# Side-chain changes in a nanobody against an Acinetobacter TNase-like protein

The target was a TNase-like domain-containing protein from Acinetobacter: MDIKNISASLLVWLASYGLAHADFVGRVVGVHDGDTITVLTDSNTQYKVRLANIDAPELKQPFGQKAKQVMSDFVFNQPVLIQEQGQDRYGRVIGTVLKGNDNVNRLMVRHGYAWAYRQYLNDSVMINLESYAQQQKLGMWHDANNISPEQWRRMNSQK

The starting binder was a 119-residue nanobody (VHH): EVQLVESGGGVVQPGRSLRLSCAASGFTLSNYGMSWVRQAPGKGLEWIGDILSSGILLYNPSLKSLVTISRDDSTNTLYLQMNSLRAEDTAIYYCAKITVDTDEIYDLWGKGTLVTVSS

Modelled complex:
Amino acid sequence: MDIKNISASLLVWLASYGLAHADFVGRVVGVHDGDTITVLTDSNTQYKVRLANIDAPELKQPFGQKAKQVMSDFVFNQPVLIQEQGQDRYGRVIGTVLKGNDNVNRLMVRHGYAWAYRQYLNDSVMINLESYAQQQKLGMWHDANNISPEQWRRMNSQK
Amino acid sequence: EVQLVESGGGVVQPGRSLRLSCAASGFTLSNYGMSWVRQAPGKGLEWIGDILSSGILLYNPSLKSLVTISRDDSTNTLYLQMNSLRAEDTAIYYCAKITVDTDEIYDLWGKGTLVTVSS
């Protein structure tokens, strides 16, 4: 049984598949806002991580500083597991941040400190968590006049 | 089996304090986020607060000054301390195990304990 062509094709496919996305562990050494952190690995590599599927208020937007503080309370100076899902054009890792059993991305939405990011959202659980936070008026949802970070950015990029 | 059992409810006079307990069996409480939730007669569920597996506490802003959540890992028990009780605090009080992995908000509920605040 000589499956050289099959084995070579399988090895290339597995190698490409295995190199596309990889989980990694590190310590959170920076919290930039409610959805962006810096993680330092054991190899002394720093990764700027954008939390997938969420959009926190911008720092200058109402609740932006509160969202940053909540993220810091969750993860700053703590070990986290990053489930990498991709990379953006700015070189940020796009991923899910796990602290023990806590999915930090989902917890930010559940408690009203981030929006579910609908443009690329394939996570129906995240949509349900946002609806729960809205219904219970958690975090920023206690303010009926809040606007999405996407709308905030559009309004402020025009000026 | 896997269950949550609330206790400590009863009839209490306004202005008094009460501590509710939620005993967990079949799983380790500190590995999961836990909530206290209440339902007043004829009303929907009202979230009181969470304790995350990390120990971080989050409260309903309208109740934050009135309640305290704590967890005793050695007895696998969750607590709700309620102070300055009022008639509107009359409700069935539930503890519940948080999930963020499914379309459910909670994957395990206690049967509840009734608190009646009356003079």
């Amino acid at each position: 049984m000589d499956i050289k062509n099959i084995s070579a094709s399988l090895l290339v496919w597995l190698a490409s598949y295995g190199l596309a996305h990889a989980d990694f562990v590190g310590r959170v050494v920076g919290v930039h806002d409610g959805d962006t952190i810096t993680v330092l690995t054991d190899s002394n590599t720093q990764y700027k991580v954008r939390l997938a599927n969420i959009d926190a208020p911008e720092l200058k937007q109402p609740f932006g500083q509160k969202a940053k503080q909540v993220m810091s309370d969750f993860v700053f100076n703590q070990p986290v597991l990053i489930q990498e899902q991709g990379q953006d054009r700015y070189g940020r890792v796009i991923g899910t941040v796990l602290k023990g059993n806590d999915n930090v991305n989902r917890l930010m939405v559940r408690h009203g400190y981030a929006w579910a990011y609908r443009q690329y959202l394939n996570d129906s659980v995240m949509i349900n968590l946002e609806s729960y936070a809205q219904q219970q008026k958690l975090g920023m949802w206690h303010d009926a006049n809040n606007i999405s970070p996407e709308q905030w950015r559009r309004m402020n990029s025009q000026k | 089996e896997v269950q949550l059992v609330e206790s400590g409810g009863g009839v209490v006079q306004p202005g008094r304090s009460l501590r509710l307990s939620c005993a967990a069996s079949g799983f380790t409480l500190s590995n999961y986020g836990m909530s206290w939730v209440r339902q007043a007669p004829g009303k929907g569920l009202e979230w009181i607060g969470d304790i995350l597996s990390s120990g971080i506490l989050l409260y309903n802003p309208s109740l934050k000054s009135l309640v305290t959540i704590s967890r005793d890992d050695s007895t696998n028990t969750l607590y709700l301390q309620m102070n300055s009780l009022r008639a509107e605090d009359t409700a069935i009080y539930y503890c519940a195990k948080i999930t963020v992995d499914t379309d459910e908000i909670y994957d395990l509920w206690g049967k509840g304990t009734l608190v009646t605040v009356s003079s």

The site was largely helical, including target residues F74, R106, R110, H111, L129 and Y132, with loop residues such as N101 and D102 also taking part. The nanobody met it with its three binding loops, CDR1 to CDR3, and with framework residue W47. Numbering is sequential along each chain and follows no antibody scheme.

All structures and binding effects here were calculated, and only experiments could confirm them. Each round tested a change against the incumbent, the best design up to that point.

## Round 1: D50->N

D50->N was predicted to weaken binding greatly. This CDR2 aspartate had formed a salt bridge with target R110 and a hydrogen bond with H111, whereas the variant could not be placed reliably on the target. Asparagine has nearly the same shape but no charge, which suggests that the charge mattered. D50 was retained.

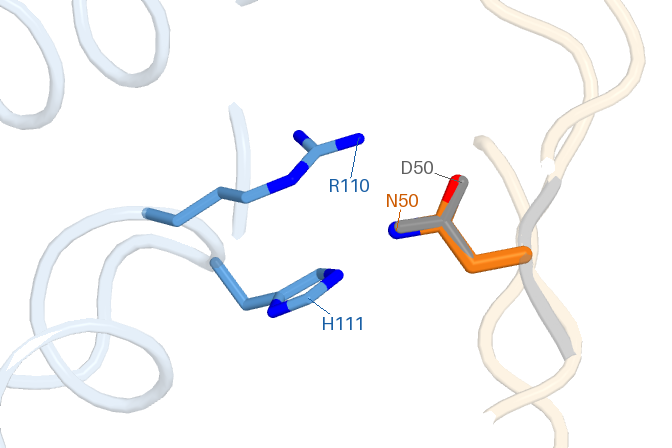
D50->N overlaid on the earlier pose, with the old side chain gray, the new one orange, and target R110 and H111 blue. Each close-up shows one of several predicted models, with close polar atoms joined by dashes; only those that persist from model to model count as bonds in the text.

## Round 2: I105->E

The calculation disfavored I105->E. The CDR3 isoleucine had rested against target Y132, and with glutamate no dependable binding pose emerged. A carboxylate is probably a poor substitute for hydrocarbon beside an aromatic ring. The change was dropped.

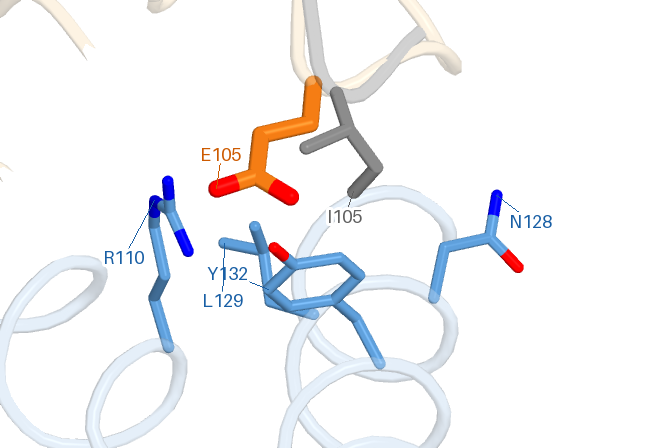
I105->E overlaid on the earlier pose, with target R110, N128, L129 and Y132.

## Round 3: I105->L

Computed binding also went down with I105->L, so isoleucine stayed. The pose was again uncertain, leaving the fate of the contact with target Y132 unknown. Leucine matches isoleucine in size and nonpolar character but branches farther from the backbone, so this position may depend on shape as well as hydrophobicity.

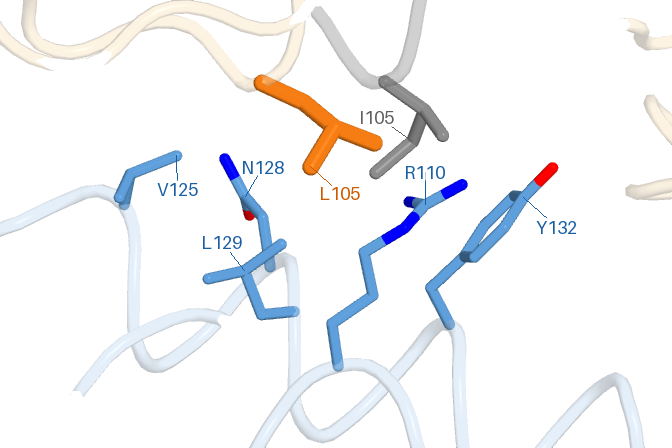
I105->L with target R110, V125, N128, L129 and Y132.

## Round 4: D50->Q

D50->Q was expected to hurt binding severely and was set aside. No convincing complex was obtained. Glutamine can form hydrogen bonds, but it is longer than aspartate and, being neutral, cannot replace the salt bridge to target R110.

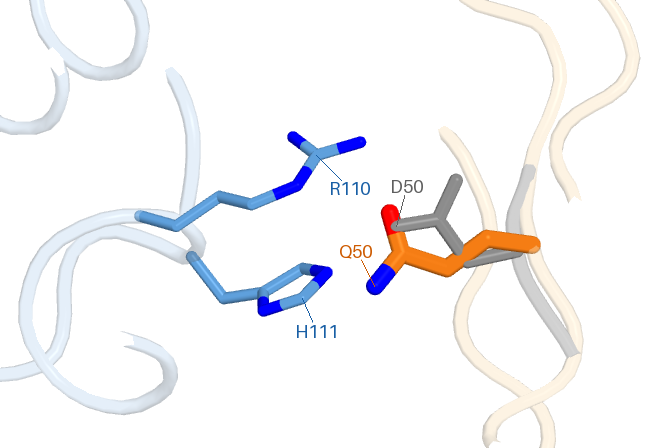
D50->Q overlaid on the earlier pose, with target R110 and H111.

## Round 5: D50->S

With D50->S, computed binding fell sharply, and the nanobody's placement was unresolved. Serine is neutral and may be too short to reach target R110 and H111. All three replacements had removed the negative charge, making its loss the simplest shared explanation. The starting design remained the incumbent.

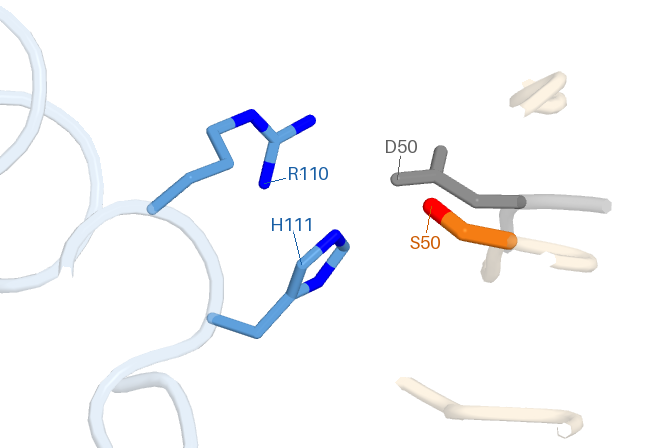
D50->S with target R110 and H111.

## Round 6: D103->L

D103->L was predicted to strengthen binding greatly, and the variant became the incumbent. The CDR3 aspartate had made a hydrogen bond to target S124. Leucine instead lay against S124, V125 and N128, with a backbone hydrogen bond to N128. Covering this stretch of target helix was probably worth more than the polar contact, especially since a charged group is costly to withdraw from water.

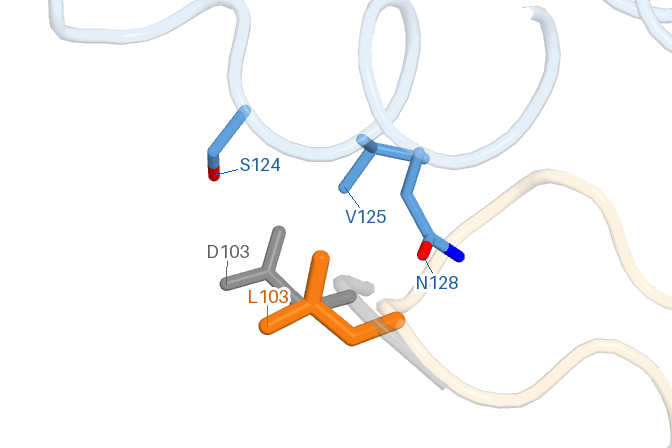
D103->L with target S124, V125 and N128.

## Round 7: T102->Y

T102->Y was strongly disfavored by the calculation and was not kept. The CDR3 threonine had only grazed target V125, yet the tyrosine variant had no trustworthy pose. So slight a contact does not explain the result, although the large ring may have crowded the interface or altered the loop.

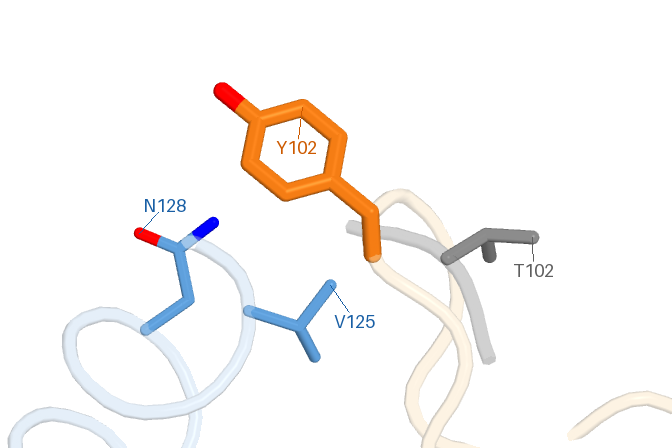
T102->Y with target V125 and N128.

## Round 8: I98->F

Computed binding rose substantially with I98->F, which was carried forward alongside L103. In the incumbent, this CDR3 isoleucine had scarcely reached target R110, whereas phenylalanine packed against both L107 and R110. The larger ring plausibly filled space beside the leucine and the arginine's long side chain.

Elsewhere, binder W47 gained contact with target H111, and binder L58 with target F74. Binder Y106 lost its hydrogen bond to target R110, a cost the new packing apparently outweighed.

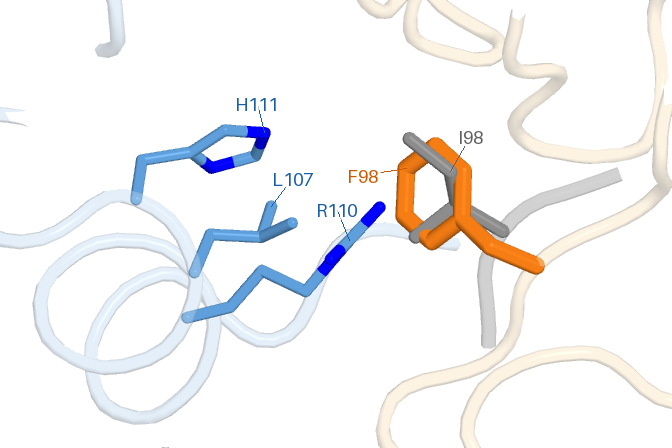
I98->F with target L107, R110 and H111.

## Round 9: F27->W

F27->W left predicted binding essentially unchanged. Neither ring at this CDR1 position made a persistent contact with the target. Binder V100 picked up a contact with target L107, without evident benefit, and the incumbent stood.

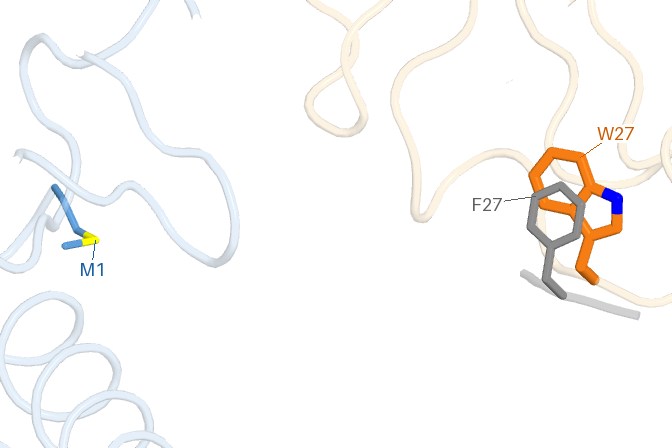
F27->W with target M1.

## Round 10: L52->V

The calculation favored L52->V, and the change joined the incumbent. The CDR2 leucine had touched target F74 and L107; valine kept both contacts and added D102. Nearby, binder S53 and S54 gained backbone hydrogen bonds to target D102, and S54 also met target K99. The shorter side chain may have let the loop settle closer while preserving its hydrophobic contacts.

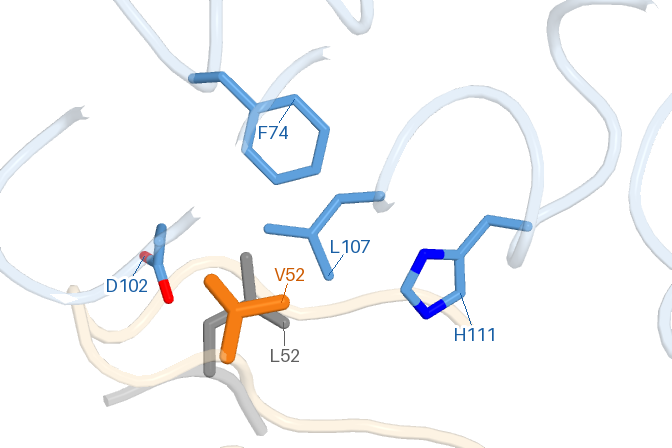
L52->V with target F74, D102, L107 and H111.

## Round 11: S53->F

S53->F was predicted to weaken binding, so serine stayed. Phenylalanine leaned on target D102 in place of the earlier backbone hydrogen bond. Although binder L58 gained contact with target V70, binder V52 lost contact with target D102 and L107, and binder N31 lost its backbone hydrogen bond to target N101. The added bulk seems to have disturbed the fit of CDR2 and its surroundings.

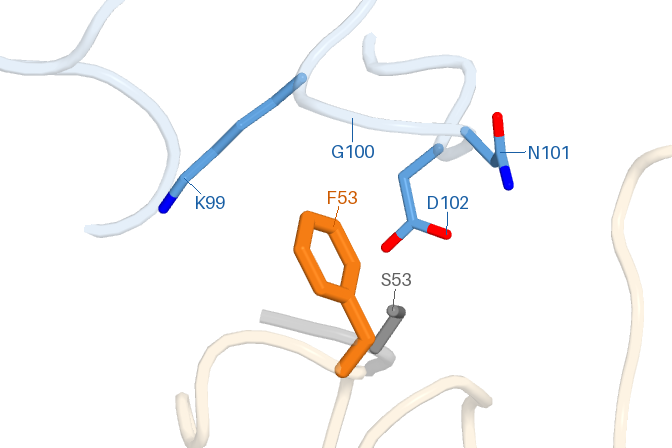
S53->F with target K99, G100, N101 and D102.

## Round 12: Y106->F

Y106->F was expected neither to help nor to hurt. In the current incumbent, this CDR3 tyrosine again formed a hydrogen bond with target R110, as well as with Y132. Phenylalanine gave up those bonds but still packed against Y132, suggesting that the hydroxyl added little overall. Tyrosine was retained.

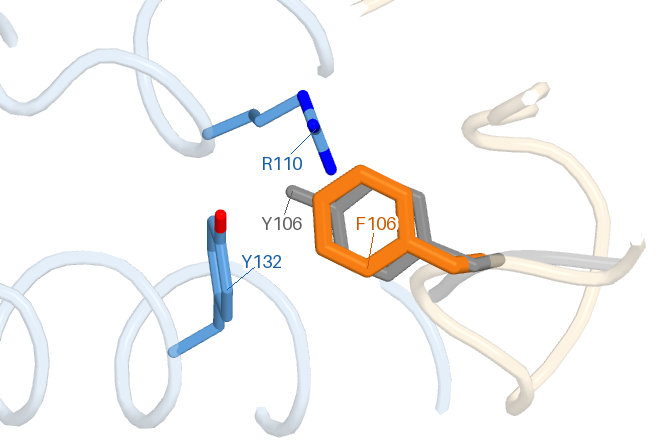
Y106->F with target R110 and Y132.

## Round 13: N31->Y

Computed binding held roughly level with N31->Y, which was not adopted. The CDR1 asparagine had a backbone hydrogen bond to target N101, while tyrosine merely brushed that residue. The bond therefore appeared dispensable.

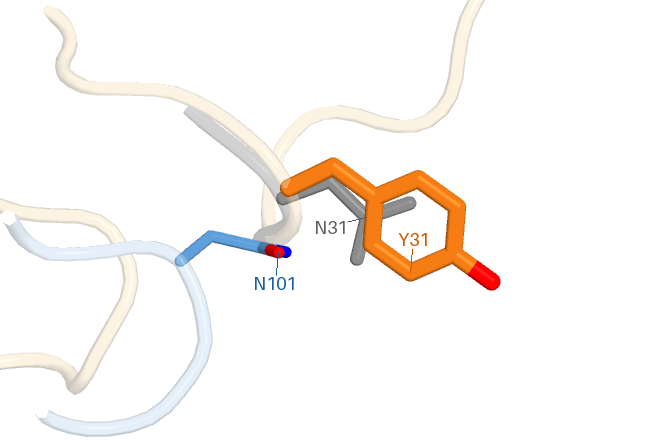
N31->Y with target N101.

## Round 14: N31->S

The calculation was similarly indifferent to N31->S. Serine preserved the backbone hydrogen bond to target N101, consistent with a contact that did not need asparagine's side chain. The incumbent kept N31.

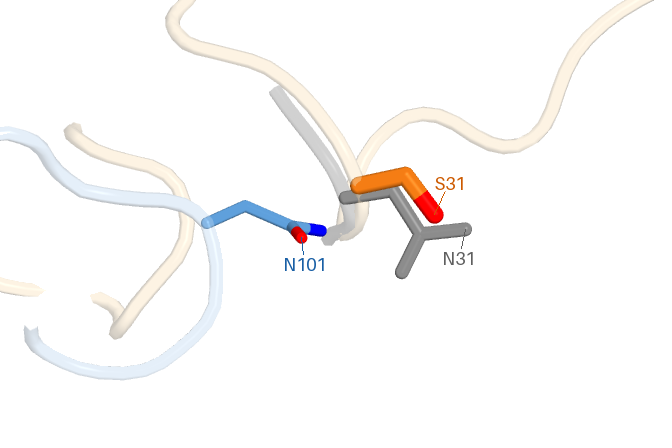
N31->S with target N101.

## Round 15: T99->N

T99->N made no appreciable difference to predicted binding. The CDR3 threonine had made only glancing contact with target L129, and asparagine had no consistent partner. Binder F98 lost its packing against target L107, and binder L103 its packing against target N128, with no clear penalty. T99 stayed.

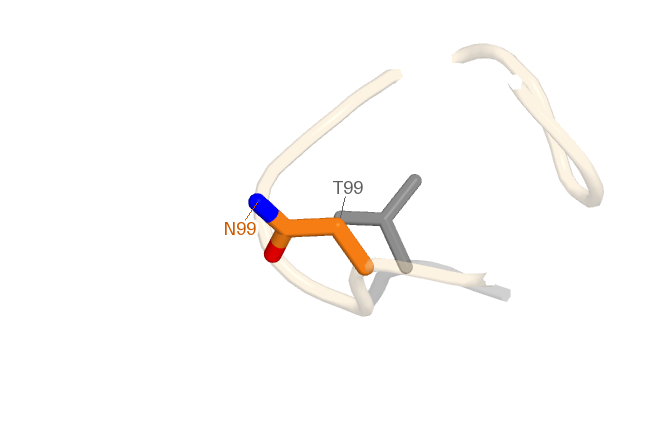
T99->N, with no target residue near enough to be drawn.

## The resulting design

The best design combined L52->V/I98->F/D103->L. It had a confidently modelled interface and was predicted to bind far better than the start.

Its sequence was: EVQLVESGGGVVQPGRSLRLSCAASGFTLSNYGMSWVRQAPGKGLEWIGDIVSSGILLYNPSLKSLVTISRDDSTNTLYLQMNSLRAEDTAIYYCAKFTVDTLEIYDLWGKGTLVTVSS

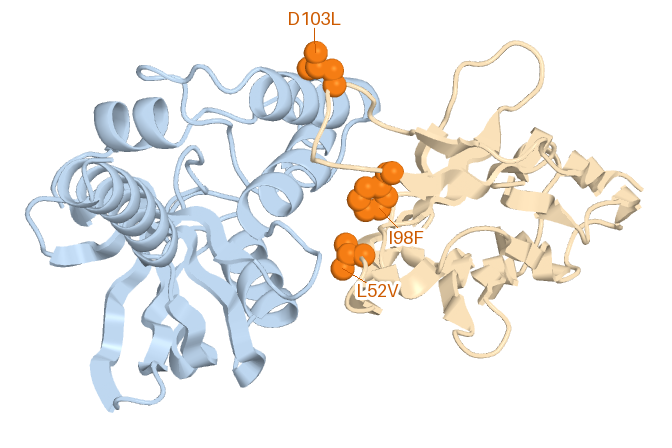
The final complex, with the target pale blue, the binder pale orange, and the side chains changed by L52->V/I98->F/D103->L as orange spheres.

## What this target wants from a binder

The predictions favored a charged anchor surrounded by well-fitted nonpolar side chains. The anchor was binder D50, paired with target R110 and H111. The preferred packing residues were an aromatic F98 against target L107 and R110, leucine at 103 along the target helix at S124 to N128, a compact valine at 52 beside target F74, and isoleucine at 105 against target Y132.

Binder W47, L58 and V100 added further packing, and binder D101 formed a salt bridge with target R106, but their preferences were not tested. The changes tried at binder positions 27, 31, 99 and 106 made little computed difference.

The calculations argued against neutral replacements for binder D50, glutamate or leucine at 105, and bulky rings at 53 or 102. Added size was favored only at particular positions, where it appeared to extend the packing without disturbing the fit of the loops.